The target is 4-coumarate--CoA ligase from Mesangiospermae, possibly a single domain of it: MGQTKFLHASCMVQVPPAELEHLLQTHPNIIEAAVVPYPNEEAGQVPVAFVVRLLDSTVSESQLMEFVAQQVAPYKRIHHVLFVNSIQKNAAGKILRKDLVRLATLKINSKL

The starting antibody Fv, numbered sequentially along each chain, is: VH: EVQLVESGGGLVQPGGSLRLSCAASGFTLSDHWMSWVRQAPGKGLEWVSVILQDGDTNYADSVKGRFTISRHNSKNTLYLQMNSLRAEDTAVYYCARLHSKRAVWGQGTTVTVSS VL: DIVMTQSPSFLSASVGDRVTITCRASQGVNSYYFAWYQQKPGKAPKLLIYAASRLQSGVPSRFSGSGSGTEFTLTISSLQPEDFATYYCQQIDYSGPTTFGQGTKLEIK

The two are predicted to dock like this:
Amino acid sequence: MGQTKFLHASCMVQVPPAELEHLLQTHPNIIEAAVVPYPNEEAGQVPVAFVVRLLDSTVSESQLMEFVAQQVAPYKRIHHVLFVNSIQKNAAGKILRKDLVRLATLKINSKL
Amino acid sequence: EVQLVESGGGLVQPGGSLRLSCAASGFTLSDHWMSWVRQAPGKGLEWVSVILQDGDTNYADSVKGRFTISRHNSKNTLYLQMNSLRAEDTAVYYCARLHSKRAVWGQGTTVTVSS
Amino acid sequence: DIVMTQSPSFLSASVGDRVTITCRASQGVNSYYFAWYQQKPGKAPKLLIYAASRLQSGVPSRFSGSGSGTEFTLTISSLQPEDFATYYCQQIDYSGPTTFGQGTKLEIK
């Protein structure tokens, strides 16, 4: 598996959300993580993480991105981390990923 | 190994004062919210006070104005200064880091307020 | 101030029983900062469940937690002799205060 930008035209590279979510949740200061795709002009889509951290943690976006980057292939690297107080789930306990994609668009665009 | 060890408990008369200490090892105390929790004989757990990383504090209504939480960062030690003590302050006092999967409790130190 | 009320306050049960303890908050609490503790006489409390439903490392899988908002439940699926203890629910407010329920004493029948 090569770099995502060289595979884009002929083969879509898939990054399973659960792999990155599980990895983030191994971090001692993370309670829960949800990973969603986010549009990226160069790569098509990149992983973005929503993270619920410990109340007393000051872990930063860049620290979590580096934590992941040291443990995964470059195309799996997380491009944004958004800290939230909760991650939306349905009554069965499943992450509402479509709602998170919409929220990622709003939060990331509002920083521009 | 992460550890919290309380000390300074004892017998004191009503209206008296006492200072509790809690020595932390295996982690930097000032990186965390640190709390005091007490338990009167035969009773449940009652949160007393918290100190945040930036030094901000909060207290239960029952102890406001009488108790002061503080820390000494180079000694890695948490303190509870207790003034104007009352019989109802009689309890085992625990030092604790209460947050989630990283929770840590000391063994407790006993304070008895009696004539 | 948030009040946490446990039900029942006292429970007598036999080894092998399924036990359910309920904690009701006077207003909505963030389930990610809601926990269940076990305490045996003369000992500090021991964390069982964090984030309402997550099992702490080293805690047997017969313990489970559920709930959100104002109502939370601790379940022990098959009671063991070492499970006779007092159980507390706990929430931590974002601004710092912590609240415990009044406790549920679980005794052997």

All structures and effects described here are computed predictions, and none has been tested in the laboratory.

## Heavy-chain D31Y

Predicted affinity following heavy-chain D31Y is about unchanged. In CDR-H1, aspartate and tyrosine alike only graze target D56. Heavy-chain H99 gains contacts with target L54 to D56 while light-chain Y94 leaves target L55, with no net benefit. The starting design remains the reference.

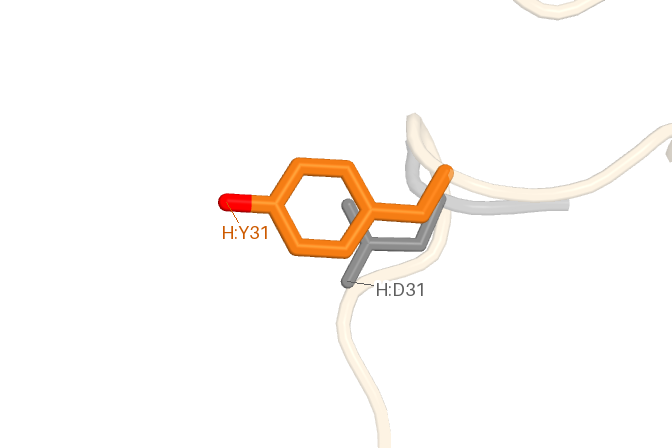
Heavy-chain D31Y has no target residue near enough to draw; close-ups show old side chains in gray, new ones in orange and target residues in blue. Only one of the repeated predictions is pictured each time, with dashes for its possible hydrogen bonds; some don't hold up in repeat predictions, and the text doesn't count them.

## Light-chain Y33V

With light-chain Y33V, the binder is expected to bind less readily. This CDR-L1 tyrosine lies against target I31 and L55 and hydrogen-bonds to the backbone of target R53. Valine keeps only the L55 contact, probably because it is short and has no polar tip.

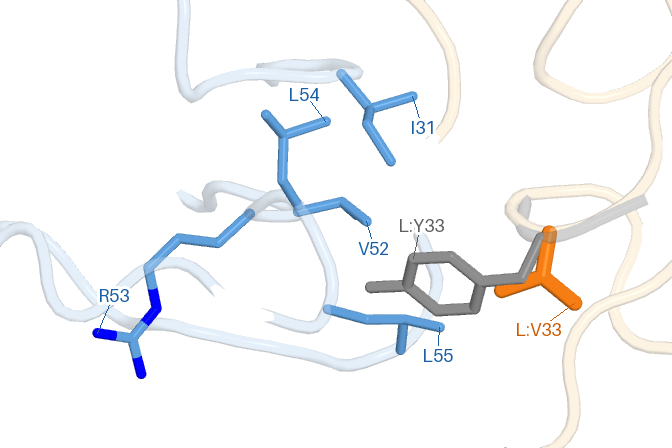
Light-chain Y33V is shown with target I31 and V52 to L55.

## Light-chain Y32W and R54H

Following light-chain Y32W and R54H, the target is predicted to be bound far worse than by the reference. Both original residues engage target E32, Y32 through a hydrogen bond and R54, in CDR-L2, through a salt bridge. Tryptophan lacks the hydroxyl, and histidine is short and mostly neutral, so either could matter. The mutant has no reliable pose to inspect.

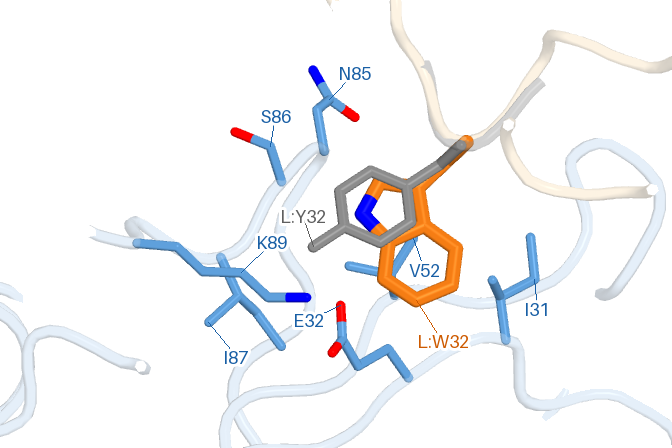
Light-chain Y32W, laid onto the reference pose, is shown with target I31, E32, V52 and N85 to I87.

## Heavy-chain S100M and R102I

Computed affinity following heavy-chain S100M and R102I is far lower. In CDR-H3, S100 just brushes target I31 and L54, while R102 rests on target P28 and L54 and hydrogen-bonds to target N29. Isoleucine cannot supply that bond, and methionine may crowd the loop, but the mutant's placement is uncertain and the two effects cannot be separated.

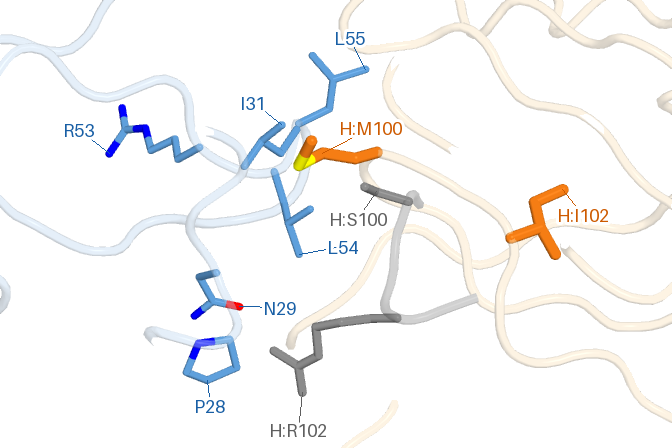
Heavy-chain S100M and R102I, laid onto the reference pose, are shown with target P28, N29, I31 and L54.

## Light-chain Y32K

Carrying light-chain Y32K, the binder is predicted to bind far less readily, and no dependable pose emerges. The tyrosine packs against target E32, V52 and S86 and hydrogen-bonds to E32 and the target I87 backbone. Lysine might complement the glutamate, but charge apparently cannot replace a flat ring with a hydroxyl.

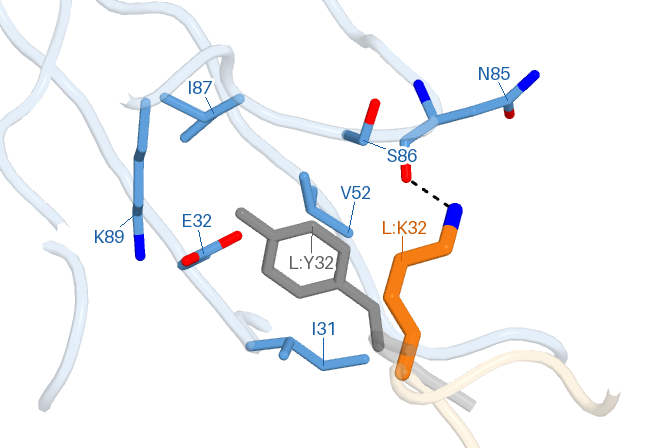
Light-chain Y32K is shown with target E32, V52, S86 and I87.

## Heavy-chain Q53Y and light-chain N30T

After heavy-chain Q53Y and light-chain N30T, the target is expected to be bound far worse than by the reference. Q53, in CDR-H2, hydrogen-bonds to the backbone of target D56, and N30, in CDR-L1, to that of target N85. The mutant cannot be placed with confidence, and losing either amide might be responsible.

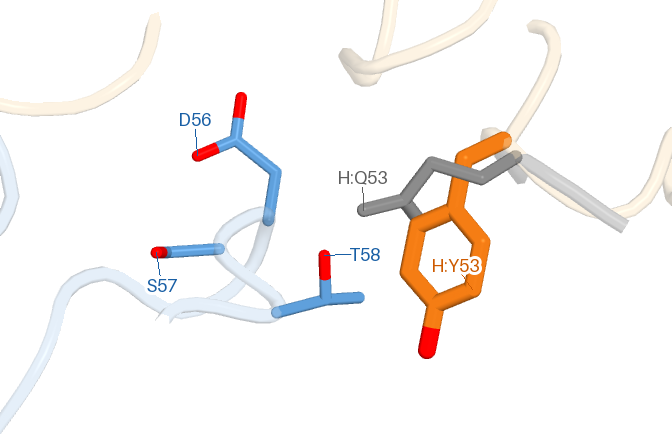
Heavy-chain Q53Y is shown with target D56, S57 and T58.

## Heavy-chain H32Y and W33Y

Modelled affinity following heavy-chain H32Y and W33Y is far lower, with no trustworthy pose. In CDR-H1, H32 hydrogen-bonds to target D56, while W33 covers target L55 and D56 and bonds to D56 through its own backbone. Tyrosines keep both positions aromatic, which suggests that ring size and shape matter at one or both.

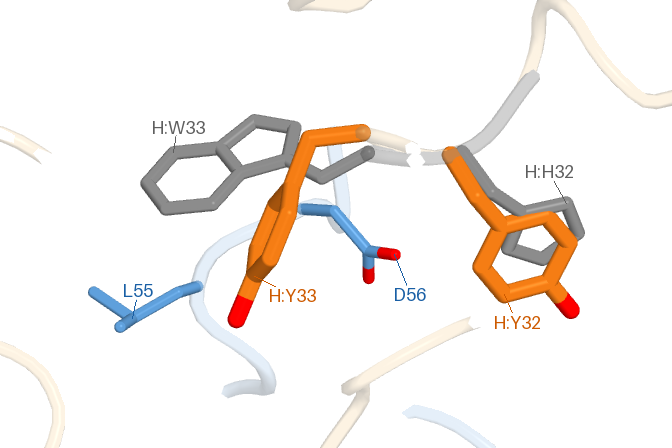
Heavy-chain H32Y and W33Y, laid onto the reference pose, are shown with target L55 and D56.

## Heavy-chain S100D

With heavy-chain S100D, the binder is expected to bind far less readily. The serine's faint contact with target I31 and L54 does not explain so large a loss, and the mutant's pose is unresolved. A carboxylate may be costly to bury beside these hydrophobic residues, or it may distort CDR-H3.

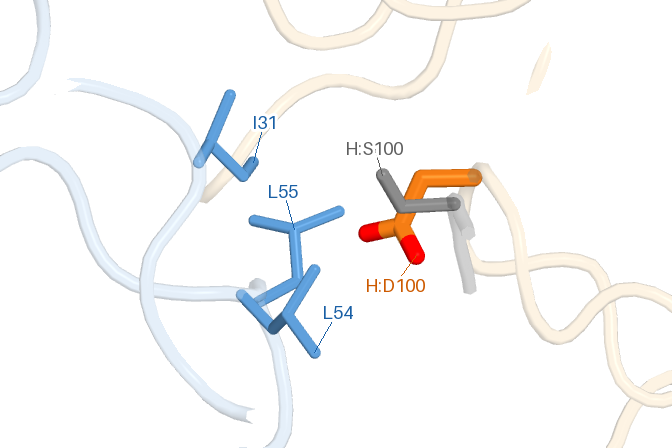
Heavy-chain S100D is shown with target I31, L54 and L55.

## Light-chain Y33I

Following light-chain Y33I, the target is predicted to be bound far worse than by the reference. Like valine, isoleucine has neither the ring that meets target I31 and L55 nor a hydroxyl for the target R53 backbone. With no credible pose, it is unclear why it fares worse than valine.

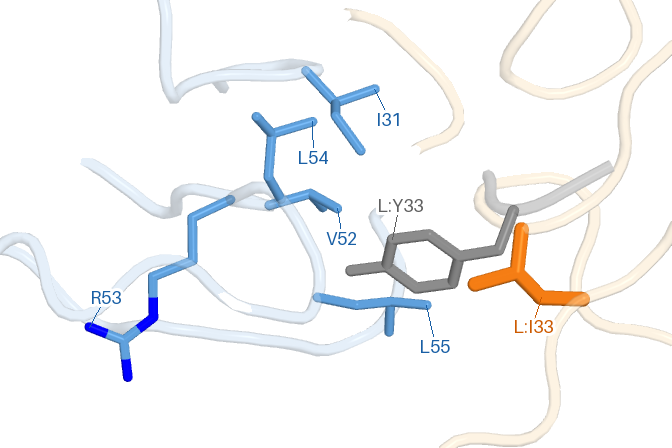
Light-chain Y33I is shown with target I31 and V52 to L55.

## Light-chain I92P

Predicted affinity following light-chain I92P is higher. Proline sits against target L55 as isoleucine did, and heavy-chain K101 loses its hydrogen bond to the target Q25 backbone. These contacts do not account for the gain, which may reflect the shape of CDR-L3. This mutant becomes the reference.

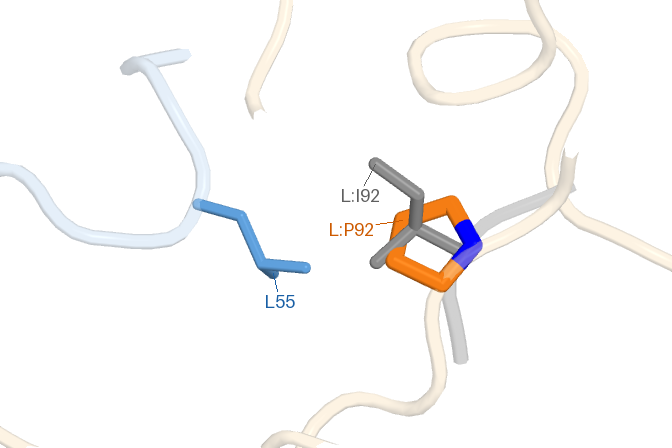
Light-chain I92P is shown with target L55.

## Heavy-chain W33Y and K101Y

Given heavy-chain W33Y and K101Y, the binder is predicted to bind far less readily and has no well-defined pose. K101, in CDR-H3, lies on target P28 and donates hydrogen bonds to the backbone of target H27 and I30, a job suited to a flexible chain ending in an amine. Tyrosine is unlikely to imitate this, though the smaller ring at position 33 may also contribute.

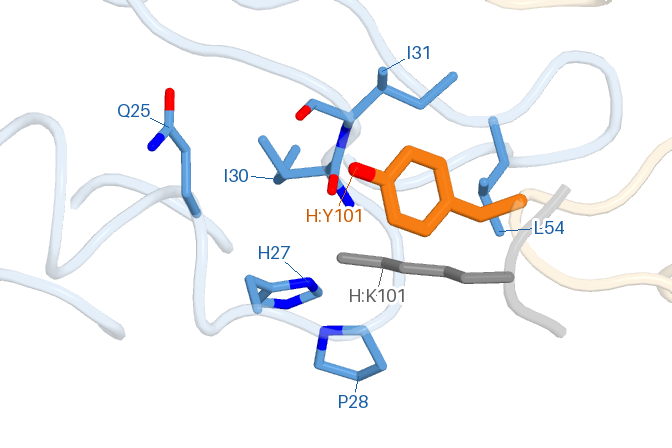
Heavy-chain K101Y, laid onto the reference pose, is shown with target H27, P28 and I30.

## Light-chain D93N

After light-chain D93N, the target is expected to be bound about as well as by the reference. Either residue makes only marginal contact with target L55, so this CDR-L3 charge seems to matter little. The mutation is not kept.

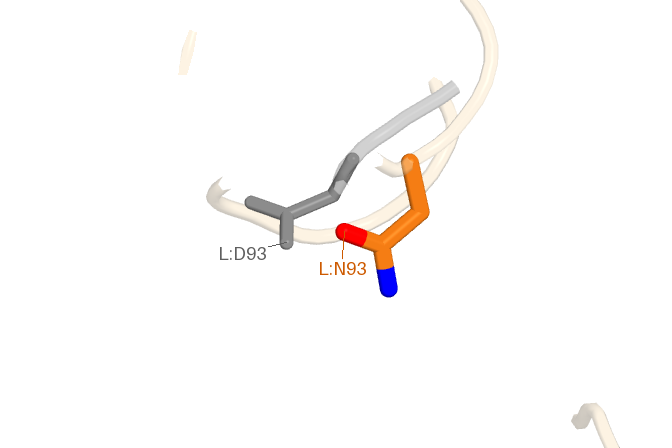
Light-chain D93N is shown with no target residue close enough to draw.

## Heavy-chain H99S

Computed affinity following heavy-chain H99S is higher. The CDR-H3 histidine leans on target L55 and D56, whereas serine hydrogen-bonds to D56. A small hydroxyl plausibly suits this aspartate better than a bulky ring does. The mutant, which retains light-chain P92, becomes the reference.

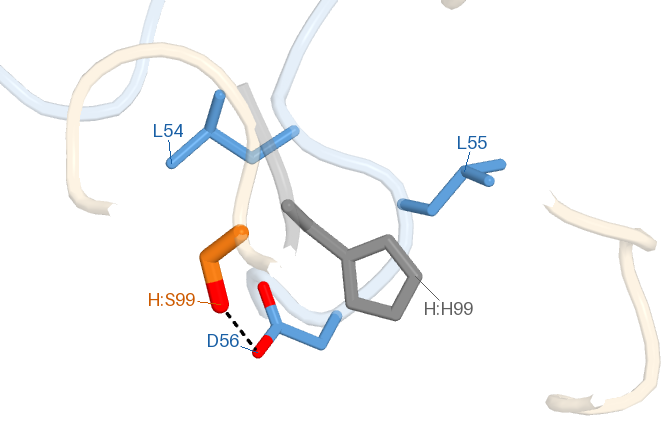
Heavy-chain H99S is shown with target L54, L55 and D56.

## Heavy-chain W33V and Q53Y

With heavy-chain W33V and Q53Y, the binder is expected to bind far less readily. Valine still touches target D56 but loses the backbone hydrogen bond and the packing on target L55. Tyrosine gives up the glutamine's bond to the D56 backbone and rests on target T58 instead. Both changes plausibly loosen the hold on this loop.

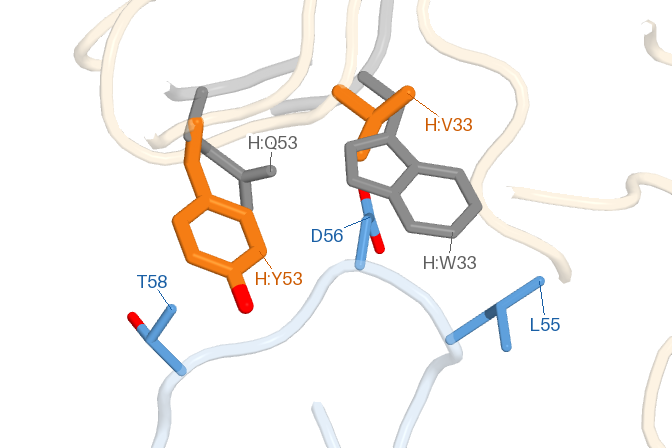
Heavy-chain W33V and Q53Y are shown with target L55, D56 and T58.

## Light-chain Y33F

Following light-chain Y33F, the target is predicted to be bound worse than by the reference. Phenylalanine stays against target I31 and L55 and trades target L54 for V52, but the hydrogen bond to the target R53 backbone disappears. Since only the hydroxyl is removed, that bond appears to be valuable.

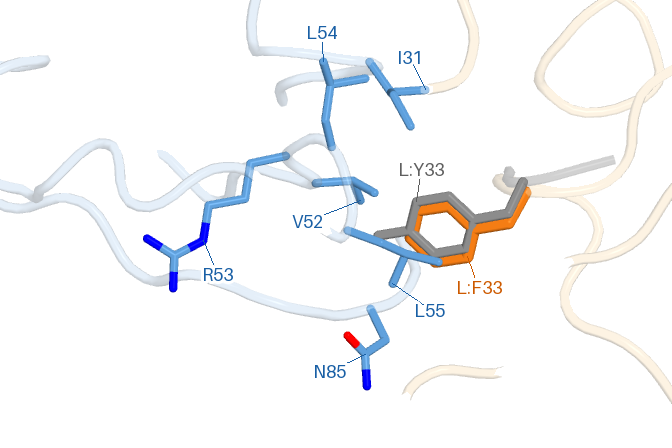
Light-chain Y33F is shown with target I31 and V52 to L55.

## Light-chain P92Q and Y94S

Modelled affinity following light-chain P92Q and Y94S is higher. Glutamine preserves the packing on target L55, while serine gives up the tyrosine's contact with target N85 and scarcely reaches L55. The contacts do not explain the improvement, and neither mutation can be credited alone. Both join heavy-chain S99 in the new reference.

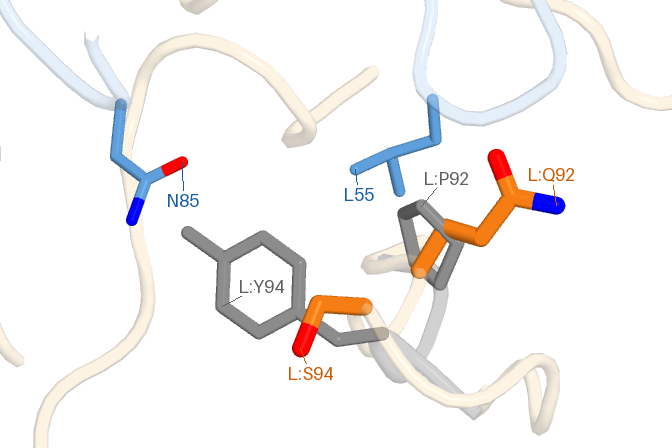
Light-chain P92Q and Y94S are shown with target L55 and N85.

## Light-chain Y33S

Carrying light-chain Y33S, the binder is predicted to bind far less readily. Serine loses the contacts with target I31 and R53 and only skims target L55. A hydroxyl apparently helps here only when a ring carries it far enough, and the mutation is not kept.

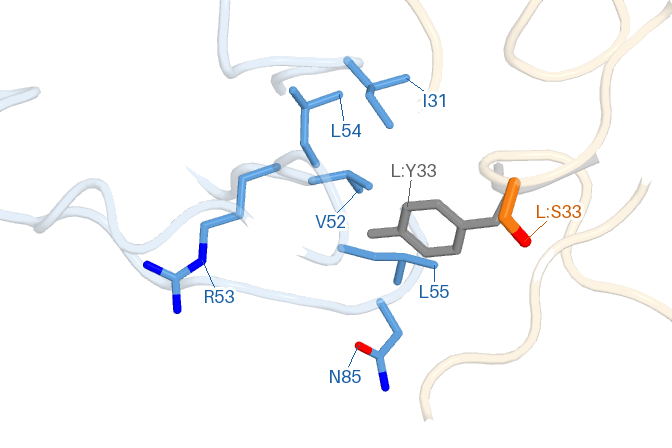
Light-chain Y33S is shown with target I31 and V52 to L55.

## The resulting design

The best design carries heavy-chain H99S and light-chain I92Q and Y94S. It is predicted to bind far better than the starting design, through a confidently modelled interface.

Its sequence is: VH: EVQLVESGGGLVQPGGSLRLSCAASGFTLSDHWMSWVRQAPGKGLEWVSVILQDGDTNYADSVKGRFTISRHNSKNTLYLQMNSLRAEDTAVYYCARLSSKRAVWGQGTTVTVSS VL: DIVMTQSPSFLSASVGDRVTITCRASQGVNSYYFAWYQQKPGKAPKLLIYAASRLQSGVPSRFSGSGSGTEFTLTISSLQPEDFATYYCQQQDSSGPTTFGQGTKLEIK

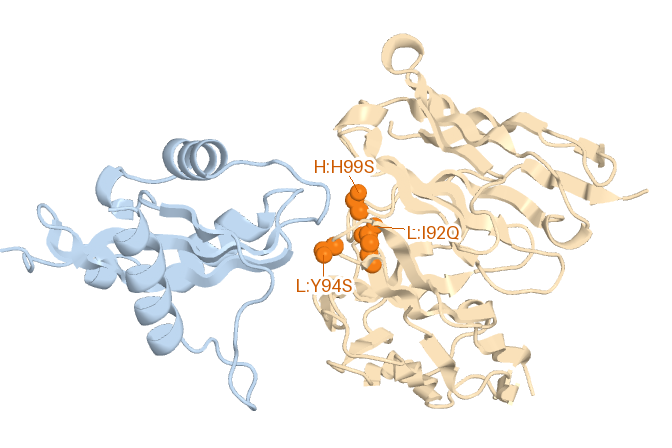
The final complex shows the target in pale blue, the binder in pale orange and the side chains that differ from the start as orange spheres.

## What the target favors

Around target L55 and D56, the predictions favor a broad ring at heavy-chain W33, an amide at heavy-chain Q53 and a small hydrogen-bond donor at heavy-chain S99. The target loop from H27 to I30 is held by the long, basic heavy-chain K101 and R102. Apart from S99, these residues are changed only in pairs, so their individual importance is inferred.

The clearest preference is for tyrosine at light-chain 32 and 33, where rings provide packing and hydroxyls can reach target E32 and the R53 backbone. Light-chain R54 adds a salt bridge to target E32, and light-chain N30 bonds to the target N85 backbone, though neither is varied alone.

The predictions argue against replacing either tyrosine, placing an acid at heavy-chain 100, or exchanging polar contact residues for aromatic or hydrophobic ones. They leave more freedom at heavy-chain 31 and in CDR-L3, where glutamine at 92 is favored together with serine at 94.